Biochemist: What is the target, and where does the binder sit?

Structural biologist: It is GrpE from Candidatus Woykebacteria, possibly just one domain of it. The site is a helical surface with a hydrophobic stretch bordered by polar and charged side chains. All structures and outcomes here are computed rather than measured, so they may be mistaken.

Biochemist: The target sequence is MALRVSKNKEKIQGLEHQLKRALADYANLQKRIESERERIVTLGEATVITKLLPVFDTLESLKKLANEESCLNILKGLELSLEQFKKILKEEGVEEIETAGHFDPQVHEAVEIVEGQVDNKIVELVEKGFRIGERILRPARVKVTKKQMEPLHTPN

The starting design, a 90-residue minibinder, is SVEEVERRFARKFEEAAKKALEEMRERGFSPEKVDEWERKIEELAKSGLLEAVLAALAVLIMGGAYAKGIPPEEAERILDEAFELIERSR

This is the structural model for those sequences.
């Protein structure tokens, strides 16, 4: 009687351990399925949006040219087109990479270094960067500062 | 799929273009020209994403330029030429 009860108690404890392990495995599988689903959706959107970014850049270049040439009627049209383009991107979860502050090599690309009062401060945005969720579609291209340049050691 | 995402974006640009065309009609553009451009946008959006984007941008740009005083006959001519170029590029 006592030996049979002890054996059943050990069997129940074994089953409880197996159940807890199965529940943990199920929870981990659910996490992986959700992450993979998000990755697949993001990849498809990233592909499409990356094809559109050259058009966006062209519109910004045309806006800059229209402003420099004082073509005010065309400038207004370009402004409206860029606003609609930005609205569509925002509705799809695309965000512009922030460039106010310090250089971050994970999201920025330094294309020029200029003399400044502090190291690695962003002073100019050259080309807008974009991300969707955690995926960087392209880095923001920026000019950054360097505090201590050596003017007397200029090469040549 | 990439194709489904492309169709979704093409519809968004098509809708933006149609809204801009309706504003142009309200401002006194020829109703016949607006109807013609709307049909062309619908066809171009079925052709692909870039065709839809280019057509929508042409409409948005010329609608804005008209609001700033470009003559309406010049805006119509430029739009007709833009649509022809986009159609040939398919």
């Amino acid at each position: 009687m006592a030996l049979r009860v002890s054996k059943n108690k050990e069997k129940i404890q074994g089953l409880e351990h197996q159940l807890k392990r199965a529940l943990a495995d199920y929870a981990n599988l659910q996490k992986r399925i959700e992450s993979e689903r998000e990755r697949i959706v993001t990849l498809g959107e990233a592909t499409v949006i990356t094809k559109l970014l050259p058009v966006f850049d062209t519109l910004e270049s045309l806006k800059k040219l229209a402003n420099e040439e004082s073509c005010l009627n065309i400038l207004k049209g370009l402004e409206l087109s860029l606003e609609q383009f930005k609205k569509i991107l925002k509705e799809e979860g695309v965000e512009e990479i922030e460039t106010a502050g310090h250089f971050d090599p994970q999201v920025h690309e330094a294309v020029e270094i200029v003399e400044g009062q502090v190291d690695n401060k962003i002073v100019e945005l050259v080309e807008k960067g974009f991300r969707i969720g955690e995926r960087i579609l392209r880095p923001a291209r920026v000019k950054v500062t360097k505090k201590q340049m050596e003017p007397l050691h200029t090469p040549n | 799929s990439v194709e489904e995402v492309e169709r979704r974006f093409a519809r968004k640009f098509e809708e933006a273009a149609k809204k801009a065309l309706e504003e142009m009609r309200e401002r006194g553009f020829s109703p016949e020209k607006v109807d013609e451009w709307e049909r062309k946008i619908e066809e171009l959006a079925k052709s692909g994403l870039l065709e839809a984007v280019l057509a929508a941008l042409a409409v948005l740009i010329m609608g804005g330029a008209y609001a700033k005083g470009i003559p309406p006959e010049e805006a119509e001519r430029i739009l007709d030429e833009a649509f022809e170029l986009i159609e040939r590029s398919r």

Round one swaps L49M, in the binder's third helix. What happens?

Structural biologist: It is expected to enhance affinity and becomes the running best. Leu49 packs against the target's Leu52, while Met49 reaches Val48 too. The longer, flexible chain probably covers this hydrophobic patch better. The binder's Val53 and Leu57 also gain contacts, with the target's Leu52 and Phe85 respectively.

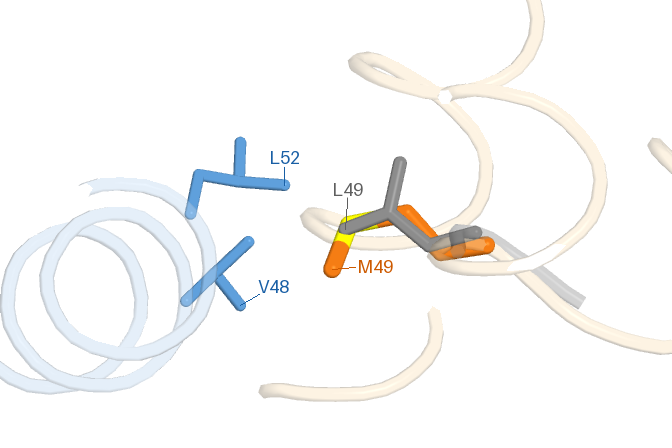
L49M beside the target's Val48 and Leu52, with the old side chain gray, the new one orange and target residues blue. These views use one predicted model apiece and draw its polar contacts as dashes; the text follows the consensus of the predictions, so the two can differ.

Biochemist: What about I70Y, in a binder loop?

Structural biologist: The predicted effect is positive, so Tyr70 joins Met49 in the running best. Ile70 meets only the target's Asn73, whereas tyrosine also lies against Ile74. Its broad ring plausibly buries more nonpolar surface.

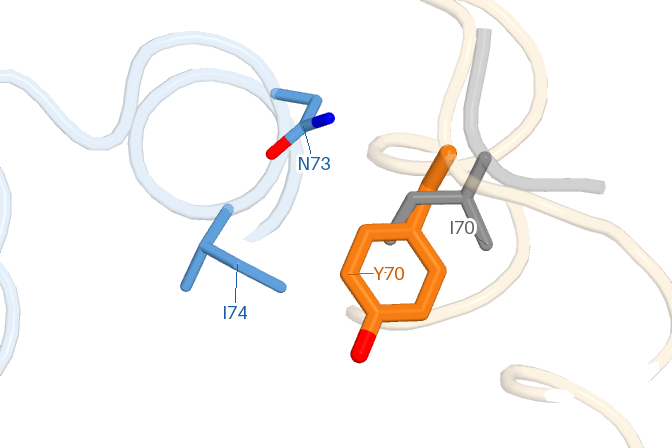
I70Y with the target's Asn73 and Ile74.

Biochemist: And M62I, in the third helix?

Structural biologist: That comes out far behind in the prediction. Met62 only grazes the target's Ile74, and Ile62 makes no lasting contact. The binder's Val53, Leu54 and Lys68 also lose their packing against the target. A side chain branched near the backbone may disturb how the helix sits.

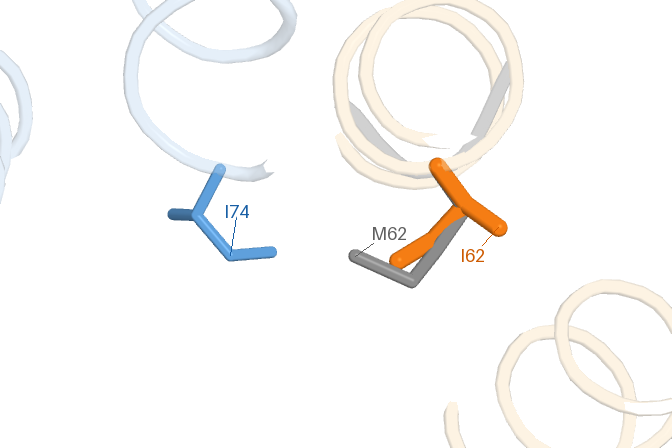
M62I with the target's Ile74.

Biochemist: How does K12E fare, in the first helix?

Structural biologist: It is computed to be highly unfavorable. Lys12 lies against the target's Ile88 and forms salt bridges with Glu91 and Glu92. With Glu12, the binder cannot be placed reliably. The likely cause is a negative charge facing two acidic residues.

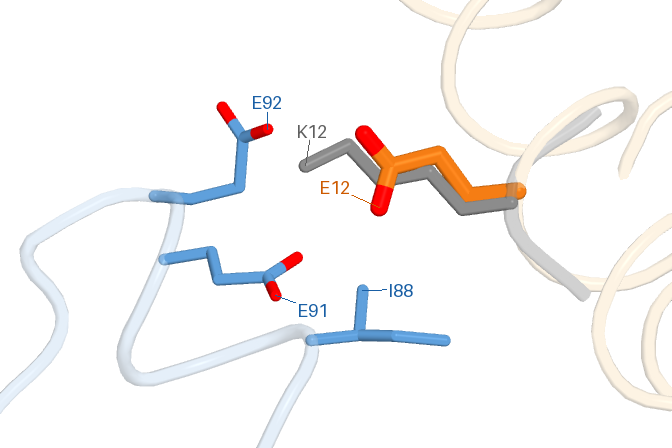
K12E with the target's Ile88, Glu91 and Glu92.

Biochemist: Back in the third helix, what does L57F do?

Structural biologist: It is expected to reduce affinity sharply. Leu57 rests on the target's Leu59 and Phe85. The ring keeps both and adds Val55 and Ser81, and the binder's Lys68 gains a backbone hydrogen bond to the target's Asn73, though Leu54 loses the target's Val55. Those contacts don't explain the drop, but the ring may be too bulky here.

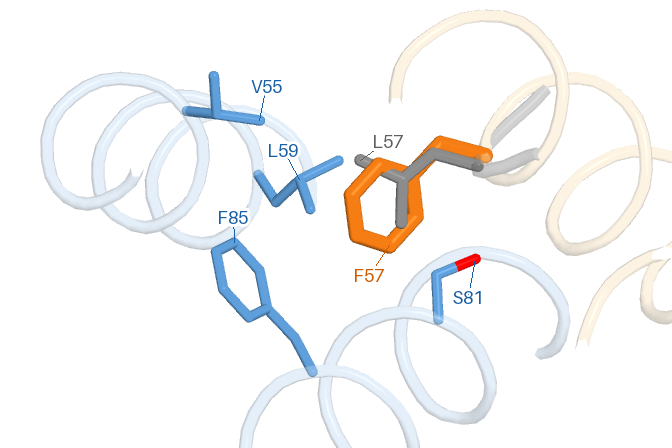
L57F with the target's Val55, Leu59, Ser81 and Phe85.

Biochemist: What about E6R, in the first helix?

Structural biologist: The predicted effect is strongly negative. Glu6 packs against the target's Val48 and forms a salt bridge with Lys51. Arg6 still touches Val48 but brings a positive charge close to Lys51, presumably turning attraction into repulsion.

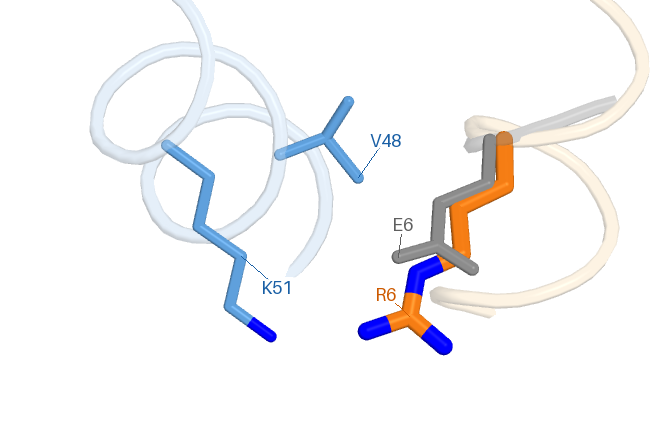
E6R with the target's Val48 and Lys51.

Biochemist: And E6L at the same position?

Structural biologist: That also falls far behind in the prediction, with no dependable binding arrangement. Leucine could suit the target's Val48 but cannot pair with Lys51. This suggests that avoiding repulsion isn't enough and the salt bridge itself matters.

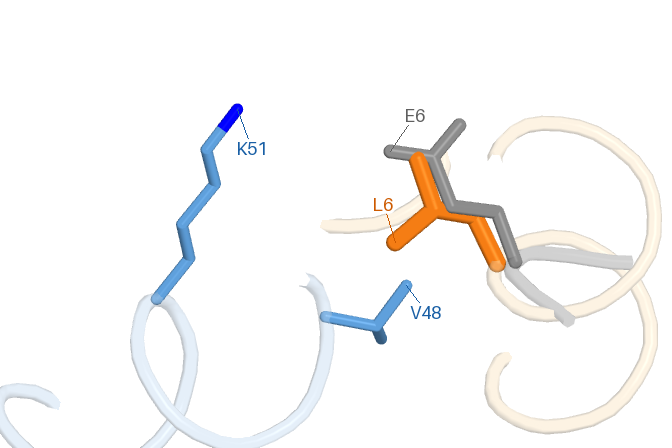
E6L with the target's Val48 and Lys51.

Biochemist: What comes of L54D, in the third helix?

Structural biologist: The predicted effect is about neutral, and the running best keeps leucine. Leu54 touches the target's Val55, while Asp54 has no stable partner on the target. That contact seems dispensable, so its loss alone is unlikely to explain M62I or L57F.

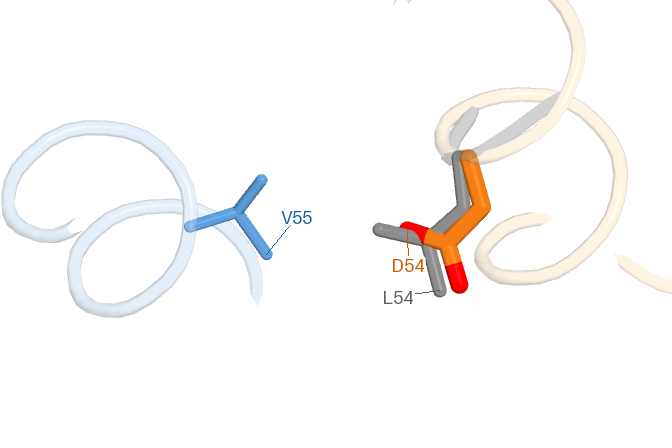
L54D with the target's Val55.

Biochemist: How about F13W+V53R, in the first and third helices?

Structural biologist: The pair is computed to be very unfavorable. Phe13 normally packs against the target's Phe85 and Ile88, and Val53 against Leu52, but this variant's placement is uncertain. Tryptophan may crowd its patch, or arginine may bring charge onto a hydrophobic surface. This round cannot separate the two.

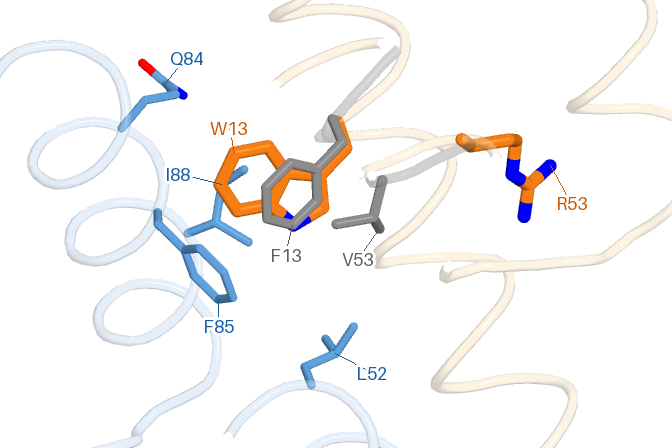
F13W+V53R laid onto the earlier design's pose, with the target's Leu52, Gln84, Phe85 and Ile88.

Biochemist: And F13V alone?

Structural biologist: A large reduction in affinity is expected, again without a trustworthy pose. Valine is hydrophobic, but probably too short to replace the ring against the target's Phe85 and Ile88. Size and shape appear to matter here too.

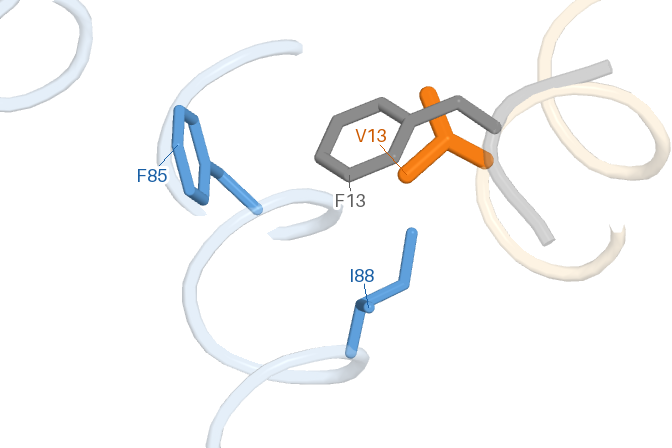
F13V with the target's Phe85 and Ile88.

Biochemist: What does V5K do, near the start of the first helix?

Structural biologist: It comes out behind in the prediction. Val5 contacts the target's Glu45 and Val48. Lys5 touches Gly44 and Glu45 but leaves Val48, and forms no salt bridge despite the nearby acid. The binder's Met49 picks up the target's Lys51, which apparently doesn't make up for the lost hydrophobic packing.

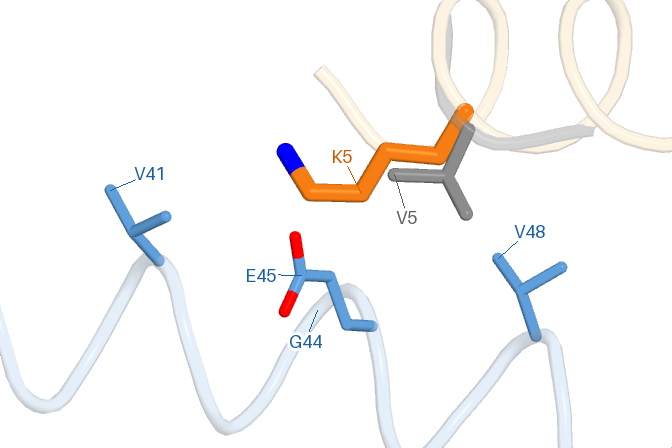
V5K with the target's Val41, Gly44, Glu45 and Val48.

Biochemist: And I61E, in the third helix?

Structural biologist: Its predicted effect is heavily negative. Ile61 sits against the target's Gly77 and Leu78, with a backbone hydrogen bond to Ser81. The glutamate variant settles into no convincing pose, probably because burying a charge on that nonpolar patch is costly.

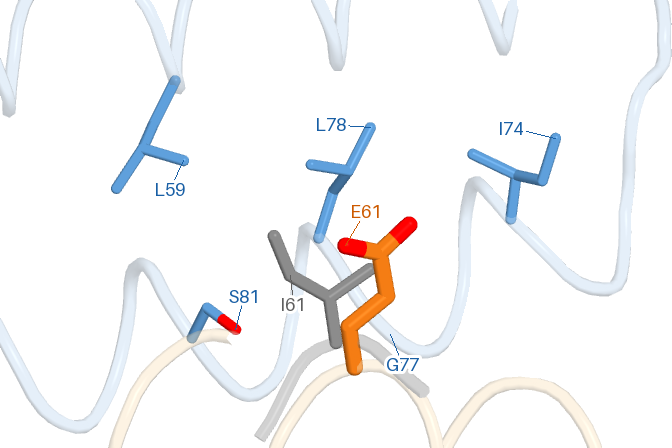
I61E with the target's Leu59, Ile74, Gly77, Leu78 and Ser81.

Biochemist: What about E6D, which keeps the charge?

Structural biologist: It is computed to be strongly unfavorable. Asp6 loses the salt bridge to the target's Lys51 and only brushes Val48. The binder shifts, and its Leu54 leaves the target's Val55. Aspartate is one carbon shorter, so together with E6R and E6L this suggests the position needs both negative charge and reach.

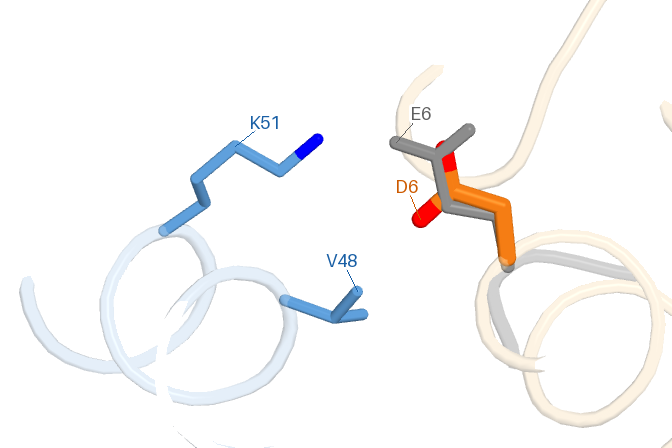
E6D with the target's Val48 and Lys51, the old binder laid onto the new pose.

Biochemist: How does K68H+L85E fare, in the third and fourth helices?

Structural biologist: The pair is expected to enhance affinity, and both swaps enter the running best. Lys68 packs against the target's Asn73 and Lys76. His68 keeps Lys76 and makes a backbone hydrogen bond to Asn73. The binder's position 85 has no persistent target contact with either side chain. Elsewhere, Met62 now packs against the target's Ile74, while Ile61 loses its hydrogen bond to Ser81. Less positive charge beside Lys76 might help, but neither swap is tested alone, so neither can take the credit.

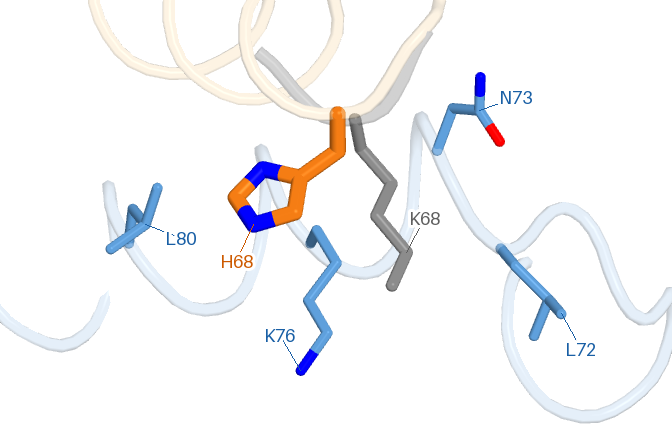
K68H with the target's Leu72, Asn73, Lys76 and Leu80.

Biochemist: And L60S+G64L, both in the third helix?

Structural biologist: They come out far behind in the prediction, and the binder's position becomes unclear. Leu60 lies against the target's Ser81 and Gln84, while Gly64 just skims Gly77 and Leu80. Serine may give up useful packing, or leucine may collide where glycine allows a close approach. Either or both could be responsible.

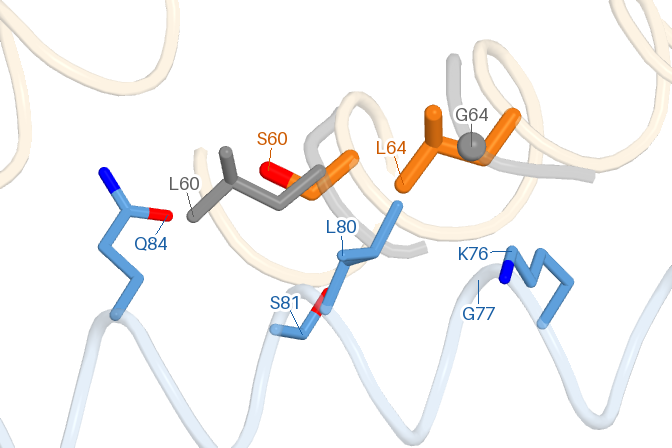
L60S+G64L with the target's Lys76, Gly77, Leu80, Ser81 and Gln84.

Biochemist: What happens with E6W+F13R, in the first helix?

Structural biologist: The predicted effect is severely negative, and no reliable complex emerges. Trp6 cannot keep glutamate's salt bridge to the target's Lys51, and Arg13 puts charge where a ring meets the target's Phe85 and Ile88. Both are plausible causes, given the single swaps at these positions, but their shares are unknown.

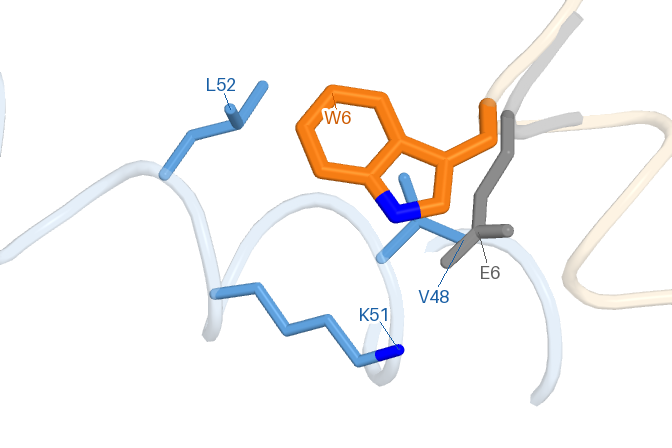
E6W laid onto the earlier design's pose, with the target's Val48, Lys51 and Leu52.

Biochemist: Which design is best overall?

Structural biologist: The one carrying L49M+I70Y+K68H+L85E. It comes out far ahead of the start in the prediction, and its interface is modelled with confidence.

Its sequence is SVEEVERRFARKFEEAAKKALEEMRERGFSPEKVDEWERKIEELAKSGMLEAVLAALAVLIMGGAYAHGYPPEEAERILDEAFEEIERSR

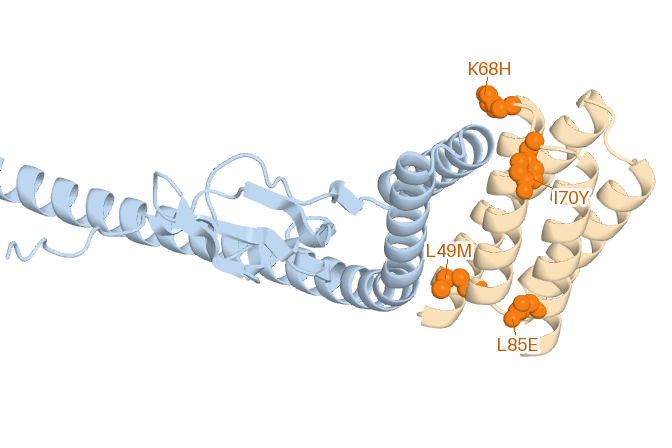
The final complex, with the target pale blue, the binder pale orange and side chains that differ from the start as orange spheres.

Biochemist: So what does this target want from a binder?

Structural biologist: The predictions favor well-fitted hydrophobic side chains flanked by matched charges. On the binder's first helix, that means Val5 and Phe13 against the target's Val48 and its Phe85 and Ile88, respectively. Glu6 should reach the target's Lys51, and Lys12 its Glu91 and Glu92. The binder's Phe9 and Arg8 add packing and salt bridges, though neither is tested.

On the third helix and its loop, they favor flexible Met49 over the target's Val48 and Leu52, aliphatic Leu57 against Leu59 and Phe85, and Ile61 against Gly77 and Leu78. Unbranched Met62 and aromatic Tyr70 suit the target's Ile74. The binder's His68 and Glu85 are supported only as a pair, as is keeping Leu60 and Gly64, while position 54 tolerates aspartate.

They argue against facing like charges, putting charge at binder positions 5 or 61, shortening the side chains at 6 or 13, and placing a bulky ring at 57, even when it adds contacts.